The starting design is a nanobody (VHH) modelled against a DUF2922 domain-containing protein from Vagococcus salmoninarum. Its CDR3 loop lies along an exposed strand of the target, while its framework faces the target's C-terminal tail. All structures and binding effects described here are model predictions, and experiments might show something different.

Target sequence: MGTYSYKIIAMLTDGQEVSFNLESNEEIEEVTEFYRKQLAEGALSVVGSSECFVFPTDKIINLAIRNINSCRRRWGC

Starting nanobody: QVQLVESGGGLVQAGGSLRLSCAASGLTIRYFDLGWFRQAPGKEREFVAAISRGGSTDYADSVKGRFTISRDNSKNTQYLQMNSLKPEDTAVYYCAARRSLNDDGSLYRTYWGQGTQVTVSS

The predicted pose of the binder on its target:
Amino acid sequence: MGTYSYKIIAMLTDGQEVSFNLESNEEIEEVTEFYRKQLAEGALSVVGSSECFVFPTDKIINLAIRNINSCRRRWGC
Amino acid sequence: QVQLVESGGGLVQAGGSLRLSCAASGLTIRYFDLGWFRQAPGKEREFVAAISRGGSTDYADSVKGRFTISRDNSKNTQYLQMNSLKPEDTAVYYCAARRSLNDDGSLYRTYWGQGTQVTVSS
């Protein structure tokens, strides 16, 4: 299985942190480039099952990408 | 507008106890999962304890049996009771409140407190 589990964490300018998990066959370098390009286009888009959330790039202080394959906690990775 | 404010930190001898409080304003904790994290100098922030909306708890192995998380929804406050403290518990302790923005659990919003110092001397 080449599947990796990542947690994507965006710190927003209003002091909020938003985060989501991503399952991918891509290594962290490719995932990082994907989000860098998305931010360069003006926003981070998170597509859920019934809604989509869009965070404009100028509202994001930073984006962190963390490999969580070795973490088993529901919260704390 | 949302604020989480920790209190109750300080200096304590090994073997002693402290009770941390985290008072929330601008949100109603009833709808949130709550948690405590800590960060010692030179280390990454680590999970300590969590309590769900439904009251289910989870603890880091290093604190099980010594620490107890609780919530009081009527006071909009969560607590961390820390017993049998050890020097390795020395850290800045942060409270957090998190809720999912969607039903498939794929997106979370988390609010963080500013932190309170706990120092355990030998």

Residues are numbered sequentially along each chain, not by an antibody scheme. The binder's Tyr108 and Thr110 pair backbone to backbone with target Ser19 and Glu17. Binder Arg109 and Tyr111 lean on target Gln16, and binder Trp112 hydrogen-bonds to Glu17. Nearby, binder Leu107 meets a hydrophobic patch of target Phe20, Val46 and Phe53, and binder Leu101 also touches Phe53. In the tail, target Trp75 rests against the binder's Asp33, Phe37, Ala96 and Arg98. Each trial is compared with the template, meaning the best design so far.

Trial 1 is N102S, at a CDR3 asparagine with no steady target contact. Predicted affinity is higher, and the mutation enters the template. Ser102 rests on target Phe53, and binder Asp103 gains a backbone hydrogen bond to target Glu51, although this acid now lies near both Asp103 and Asp104 of the binder. The smaller side chain probably lets the loop settle closer.

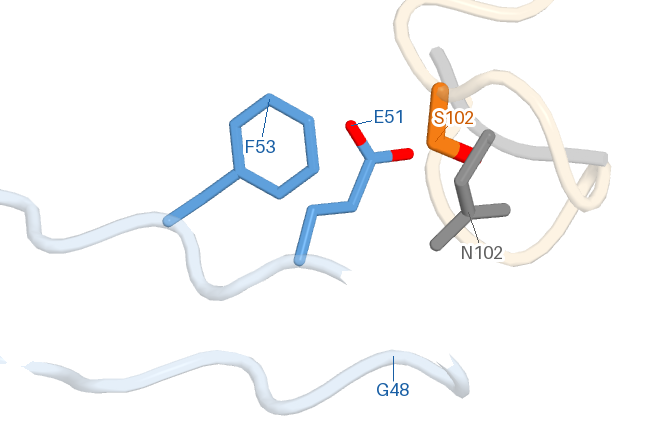
N102S beside target Gly48, Glu51 and Phe53, with the old side chain gray, the new one orange and target residues blue. Dashes in these pictures mark polar contacts in a single prediction; the text counts only contacts that most of the models share.

Trial 2, D104L, replaces an aspartate that hydrogen-bonds to target Ser49 and sits near the like charge of Glu51. By the model, this design is less likely to bind. Leucine only grazes Ser49, and binder Ser102 loses its contact with Phe53. Relief from charge repulsion apparently does not pay for putting a nonpolar group at this polar spot.

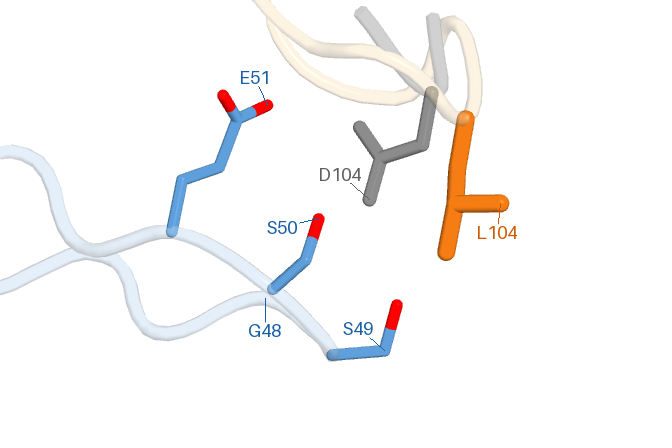
D104L with target Gly48, Ser49, Ser50 and Glu51.

In trial 3, T110Y changes the threonine whose backbone pairs with target Glu17. Predicted affinity is far lower. The model cannot place the binder with confidence, so there are no new contacts to read. A plausible explanation is that compact, strand-favoring threonine fits where a large ring disrupts the pairing.

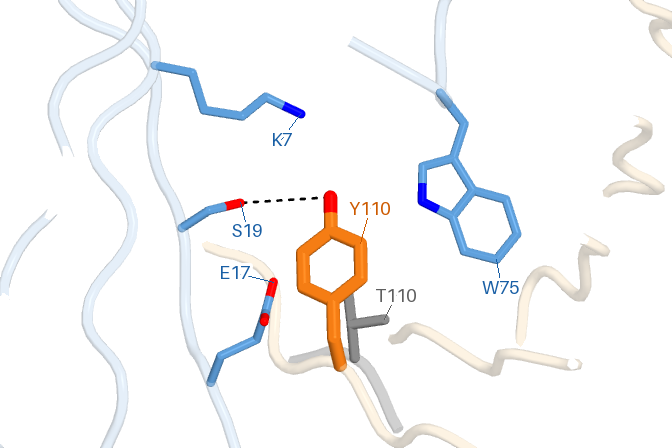
T110Y with target Lys7, Glu17, Ser19 and Trp75.

Trial 4 combines L101V+L107E. In the template, Leu101 only brushes target Val18 and Phe53, whereas Leu107 lies against Phe20, Val46, Phe53 and Phe55. The model finds binding much less likely and gives no reliable arrangement of the complex. Pushing a carboxylate into a hydrophobic patch is the likelier cause, though neither mutation is tested alone.

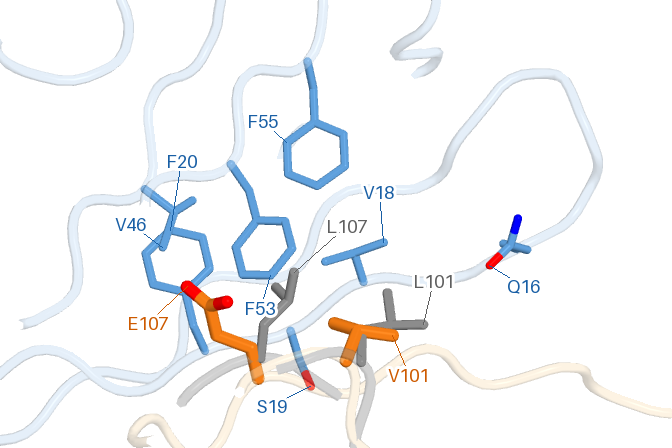
L101V+L107E among target residues including Val18, Phe20, Val46, Phe53 and Phe55.

Trial 5, L34A, shortens a CDR1 leucine at the fringe of target Trp75. Predicted affinity is about the same, and the template stands. Alanine makes equally faint contact, suggesting that this side chain contributes little to the interface.

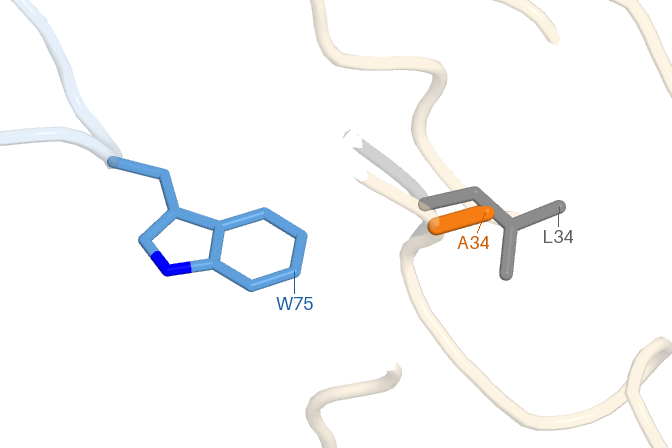
L34A near target Trp75.

Trial 6 makes S106W, where the CDR3 serine skims target Ser19, Phe20, Asn21 and Gly48. The design is more likely to bind, by the model, and becomes the template. Trp106 spreads over target Val46, Val47, Gly48, Glu51 and Phe53. Binder Asp103 now also presses on Glu51, while Asp104 gives up its hydrogen bonds to target Ser49. The broad indole ring probably buries enough nonpolar surface to outweigh that loss.

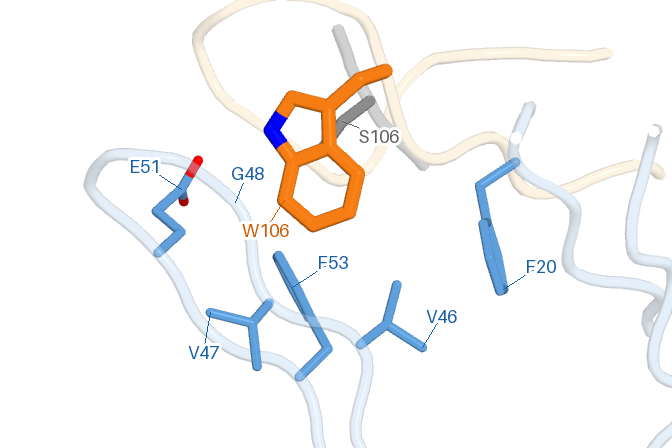
S106W with target Phe20, Val46, Val47, Gly48, Glu51 and Phe53.

Trial 7, A96S, adds a hydroxyl to an alanine that sits against target Trp75. There is no real change in predicted affinity, so alanine stays. Serine hardly reaches the ring, but binder Ala50 now meets it, and the two shifts may cancel.

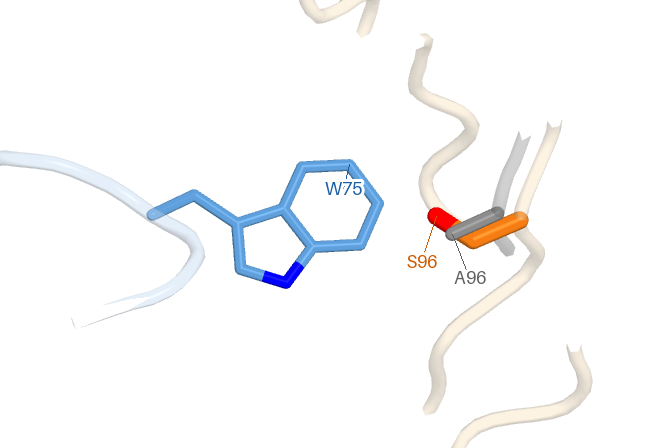
A96S next to target Trp75.

Trial 8 is T110K, again at the threonine paired with target Glu17. Predicted affinity is lower. Lysine keeps the backbone pairing and reaches target Trp75, as does binder Ala50. However, binder Asp33 loses Trp75, and Arg109 loses both its hydrogen bond and its packing with target Gln16. As with tyrosine, a bigger side chain here seems to disturb its surroundings.

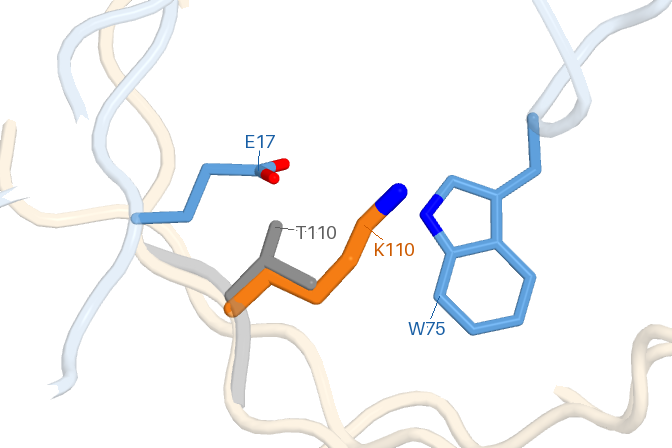
T110K with target Glu17 and Trp75.

Trial 9 moves to CDR2 with S52H, at a serine that makes no lasting contact. By the model, binding is about as likely as before, and the mutation is not kept. Histidine lies against target Arg74 and hydrogen-bonds to it. Such a polar contact may only replace what water already supplies.

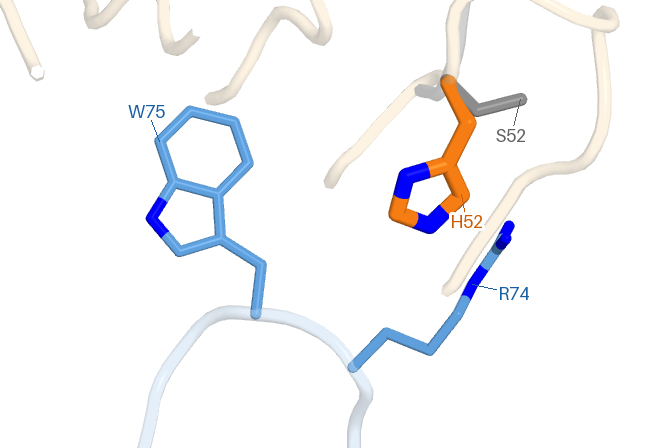
S52H beside target Arg74 and Trp75.

In trial 10, Y59N replaces a CDR2 tyrosine whose backbone hydrogen-bonds to target Arg73. Predicted affinity holds about level, leaving the template as it is. Asparagine makes the same bond, as might be expected of a main-chain interaction that does not involve the ring.

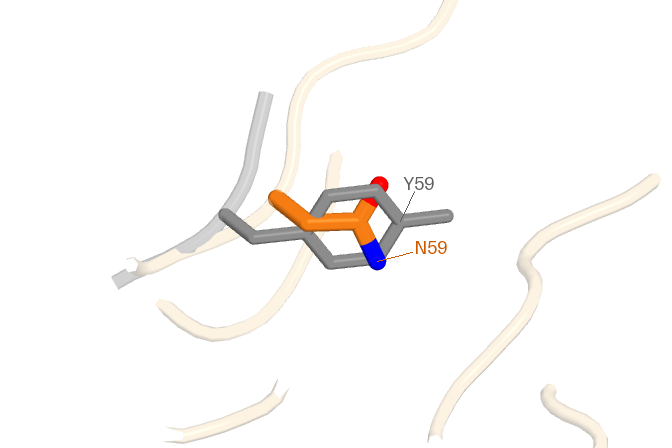
Y59N, with no target residue close enough to be drawn.

Trial 11 is S56I+D103E+W106D. Ser56 has no steady contact, Asp103 engages target Glu51, and Trp106 covers the surface around target Val46 and Phe53. The combination has lower predicted affinity. Ile56 remains out of contact, Glu103 keeps only the backbone hydrogen bond, and Asp106 just brushes target Ser19, Phe20 and Asn21. Losing the indole's packing is the most plausible cause, although the other mutations may contribute.

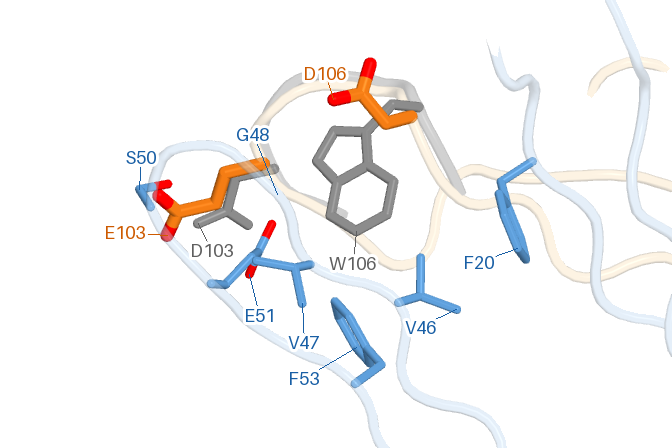
D103E+W106D with target residues including Phe20, Val46, Glu51 and Phe53.

Trial 12 pairs F32N+D103E. Phe32, in CDR1, has no regular partner on the target, while Asp103 rests against Glu51 and bonds to it through the backbone. Predicted affinity is higher, and both mutations join the template. Asn32 makes no steady contact either, and Glu103 repeats the aspartate's interactions, like charge included. The contacts do not explain the gain, and neither mutation can be credited alone.

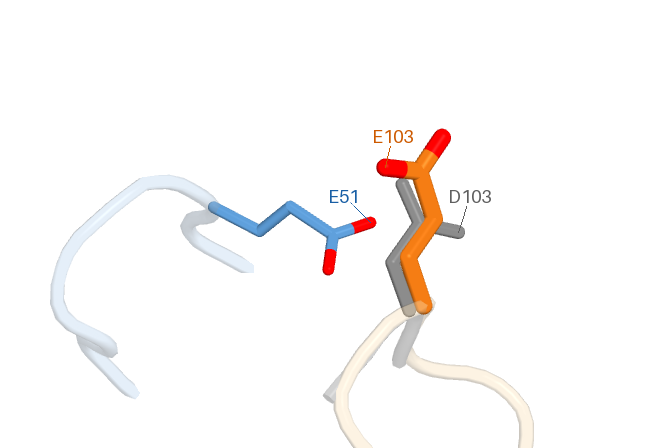
D103E beside target Glu51.

Trial 13 makes R98E+S102M+L107M. Arg98 lies on target Trp75, Ser102 on Phe53, and Leu107 on Phe20, Phe53 and Phe55. The model rates this design far less likely to bind. Yet new contacts appear: Glu98 forms a salt bridge with target Arg74 and a hydrogen bond to Trp75, Met102 reaches Glu51, and Met107 adds Val18 and Val46. Binder Glu103, meanwhile, loses its backbone bond and packing with Glu51. The longer, flexible methionines may shift the loop, but the cause is not isolated. More contacts need not mean a better fit.

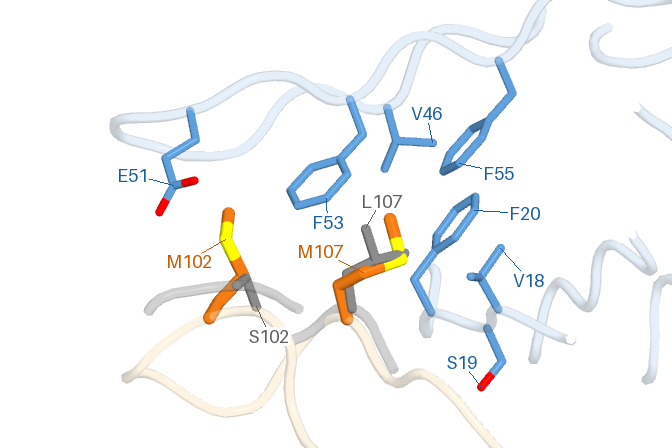
S102M+L107M with target residues including Val18, Phe20, Val46, Glu51, Phe53 and Phe55.

Trial 14, W106I+L107S+Y108T, changes the two residues covering the hydrophobic patch and the tyrosine paired with target Ser19. Predicted affinity is much lower, and no dependable model of the complex emerges. Shrinking Trp106 while making position 107 small and polar probably strips away the loop's hydrophobic anchor, though the threonine's share is unknown.

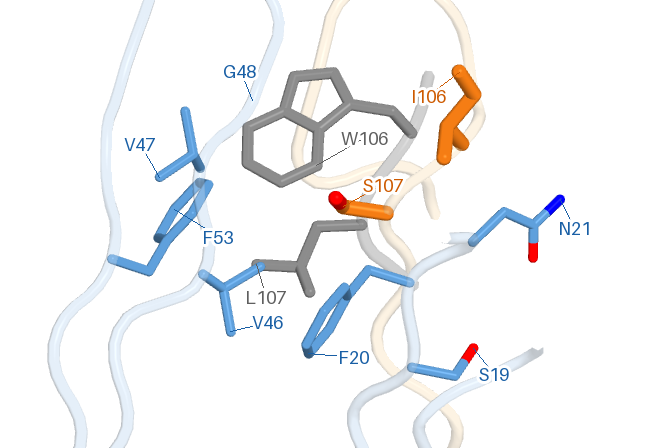
W106I+L107S with target residues including Ser19, Phe20, Val46 and Phe53.

Trial 15 is T28D, at a CDR1 threonine outside the interface. Predicted affinity is essentially unchanged, and the template keeps threonine. Aspartate also finds no target partner, which fits the neutral result.

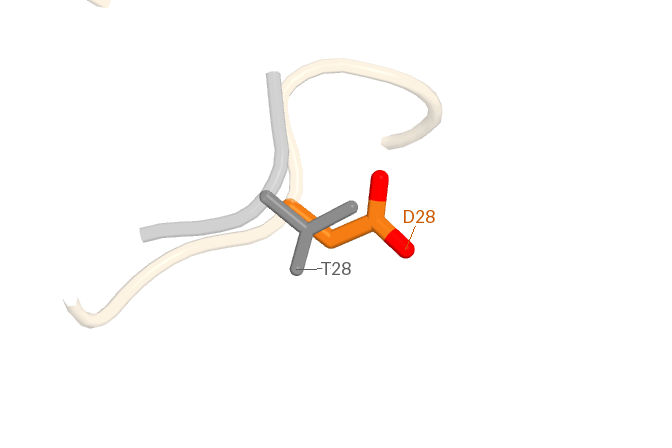
T28D, with no target residue near enough to show.

Trial 16 combines S102Y+E103H+T110R, at residues that meet target Phe53, Glu51 and Glu17, respectively. Binding is far less likely, by the model. Tyr102 adds hydrogen bonds to the backbone of target Ser49 and Ser50, but His103 scarcely reaches Glu51. Arg110 forms a salt bridge with Glu17 and touches Trp75, while approaching the like charge of target Lys7. Binder Phe37 loses target Trp75 and Gly76. Crowding at position 110 would agree with the tyrosine and lysine results, although the lost backbone bond at 103 could matter too.

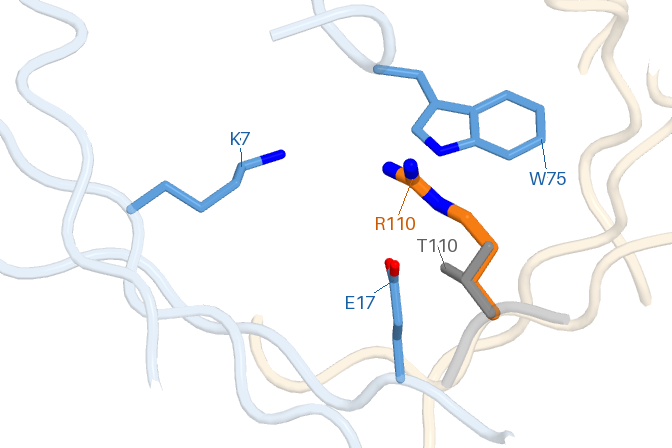
T110R with target Lys7, Glu17 and Trp75.

In trial 17, R98Y replaces the arginine lying against target Trp75. Predicted affinity is lower. Tyrosine still meets the ring, and binder Asp33 gains polar bonds to target Arg74 and Trp75. However, binder Phe37 and Ala96 lose Trp75, binder Trp112 no longer rests on Glu17, and binder Arg53 nears the like charge of Arg74. The rigid tyrosine may push Trp75 out of its seat.

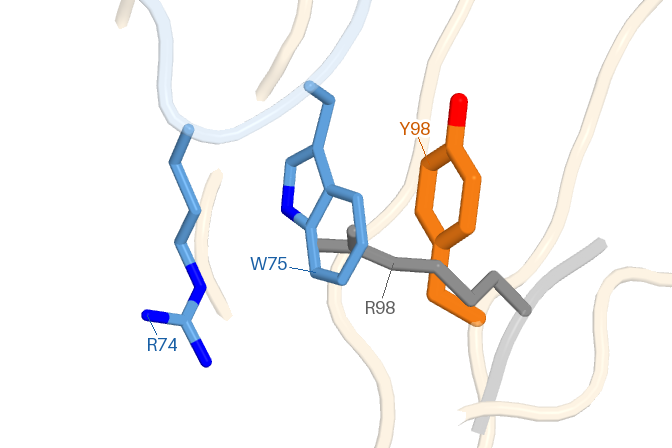
R98Y beside target Arg74 and Trp75.

Trial 18, R30I, changes a CDR1 arginine without a stable target contact. The model finds binding about equally likely, so the template is retained. Isoleucine makes no contact either, suggesting that the target is indifferent to this charge.

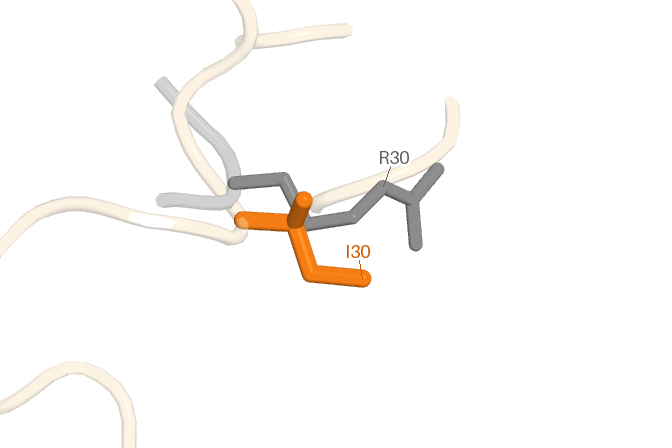
R30I, with no target residue within drawing distance.

Trial 19 is T28D+E103R+Y108E. Thr28 is off the interface, Glu103 lies against the like-charged target Glu51 and bonds to it through the backbone, and Tyr108 pairs with target Ser19. Predicted affinity is higher, and all three mutations are carried forward. Asp28 makes no contact, while Arg103 and Glu108 preserve their backbone bonds. Binder Arg109 gains target Val18, and Phe47 loses target Gly76. Removing the repulsion at 103 may help, although no salt bridge to Glu51 appears. T28D alone is neutral in trial 15, which points toward the other two mutations without separating them.

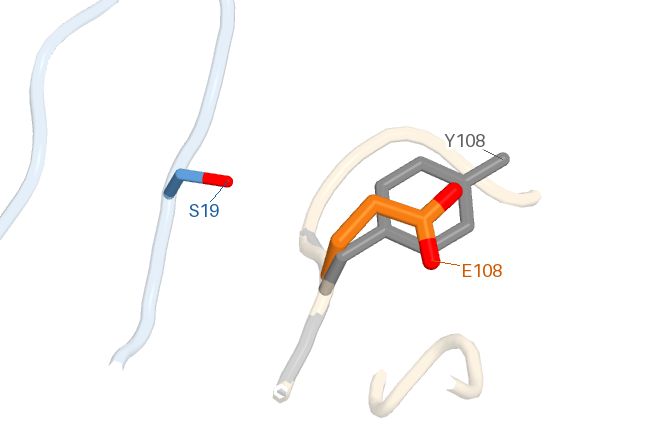
Y108E beside target Ser19.

The best design overall is the one from trial 19, carrying T28D+F32N+N102S+D103R+S106W+Y108E relative to the start. Its predicted affinity is far higher than that of the starting nanobody, and its interface is modelled with confidence.

Final nanobody: QVQLVESGGGLVQAGGSLRLSCAASGLDIRYNDLGWFRQAPGKEREFVAAISRGGSTDYADSVKGRFTISRDNSKNTQYLQMNSLKPEDTAVYYCAARRSLSRDGWLERTYWGQGTQVTVSS

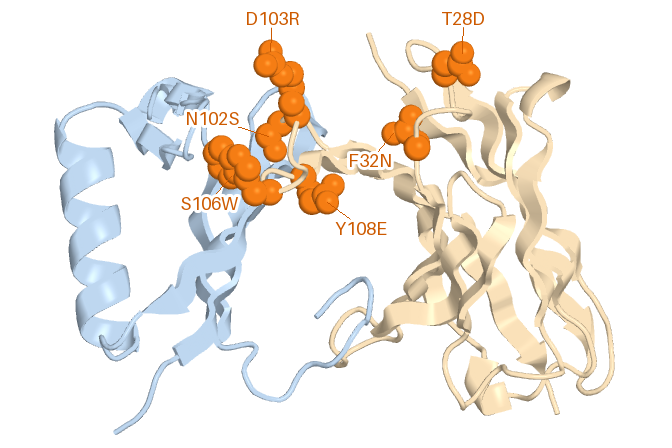
The whole final complex, with the target pale blue, the binder pale orange and the side chains that differ from the start as orange spheres.

Against this target, the predictions favor a CDR3 that covers the hydrophobic patch of Phe20, Val46, Phe53 and Phe55. That calls for a large aromatic such as tryptophan at binder position 106, leucine at 107, and a small serine at 102 beside Leu101. Every combination that introduces a charged or small polar residue at 106 or 107 has lower predicted affinity. At the polar rim, aspartate is preferred to leucine at 104, and each improved design has a backbone bond from position 103 to target Glu51, with arginine there in the best.

The predictions also favor intact backbone pairing from binder positions 108 and 110 to target Ser19 and Glu17, with binder Arg109, Tyr111 and Trp112 alongside. Position 108 accepts tyrosine or glutamate, but 110 is best left as threonine, avoiding bulky or long, positively charged side chains. Target Trp75 should stay seated among binder Asp33, Phe37, Ala96 and Arg98, with arginine preferred to tyrosine at 98. The single mutations tried in CDR1 and CDR2 make little predicted difference, and extra salt bridges or hydrogen bonds are not favored when they come at the expense of these central contacts.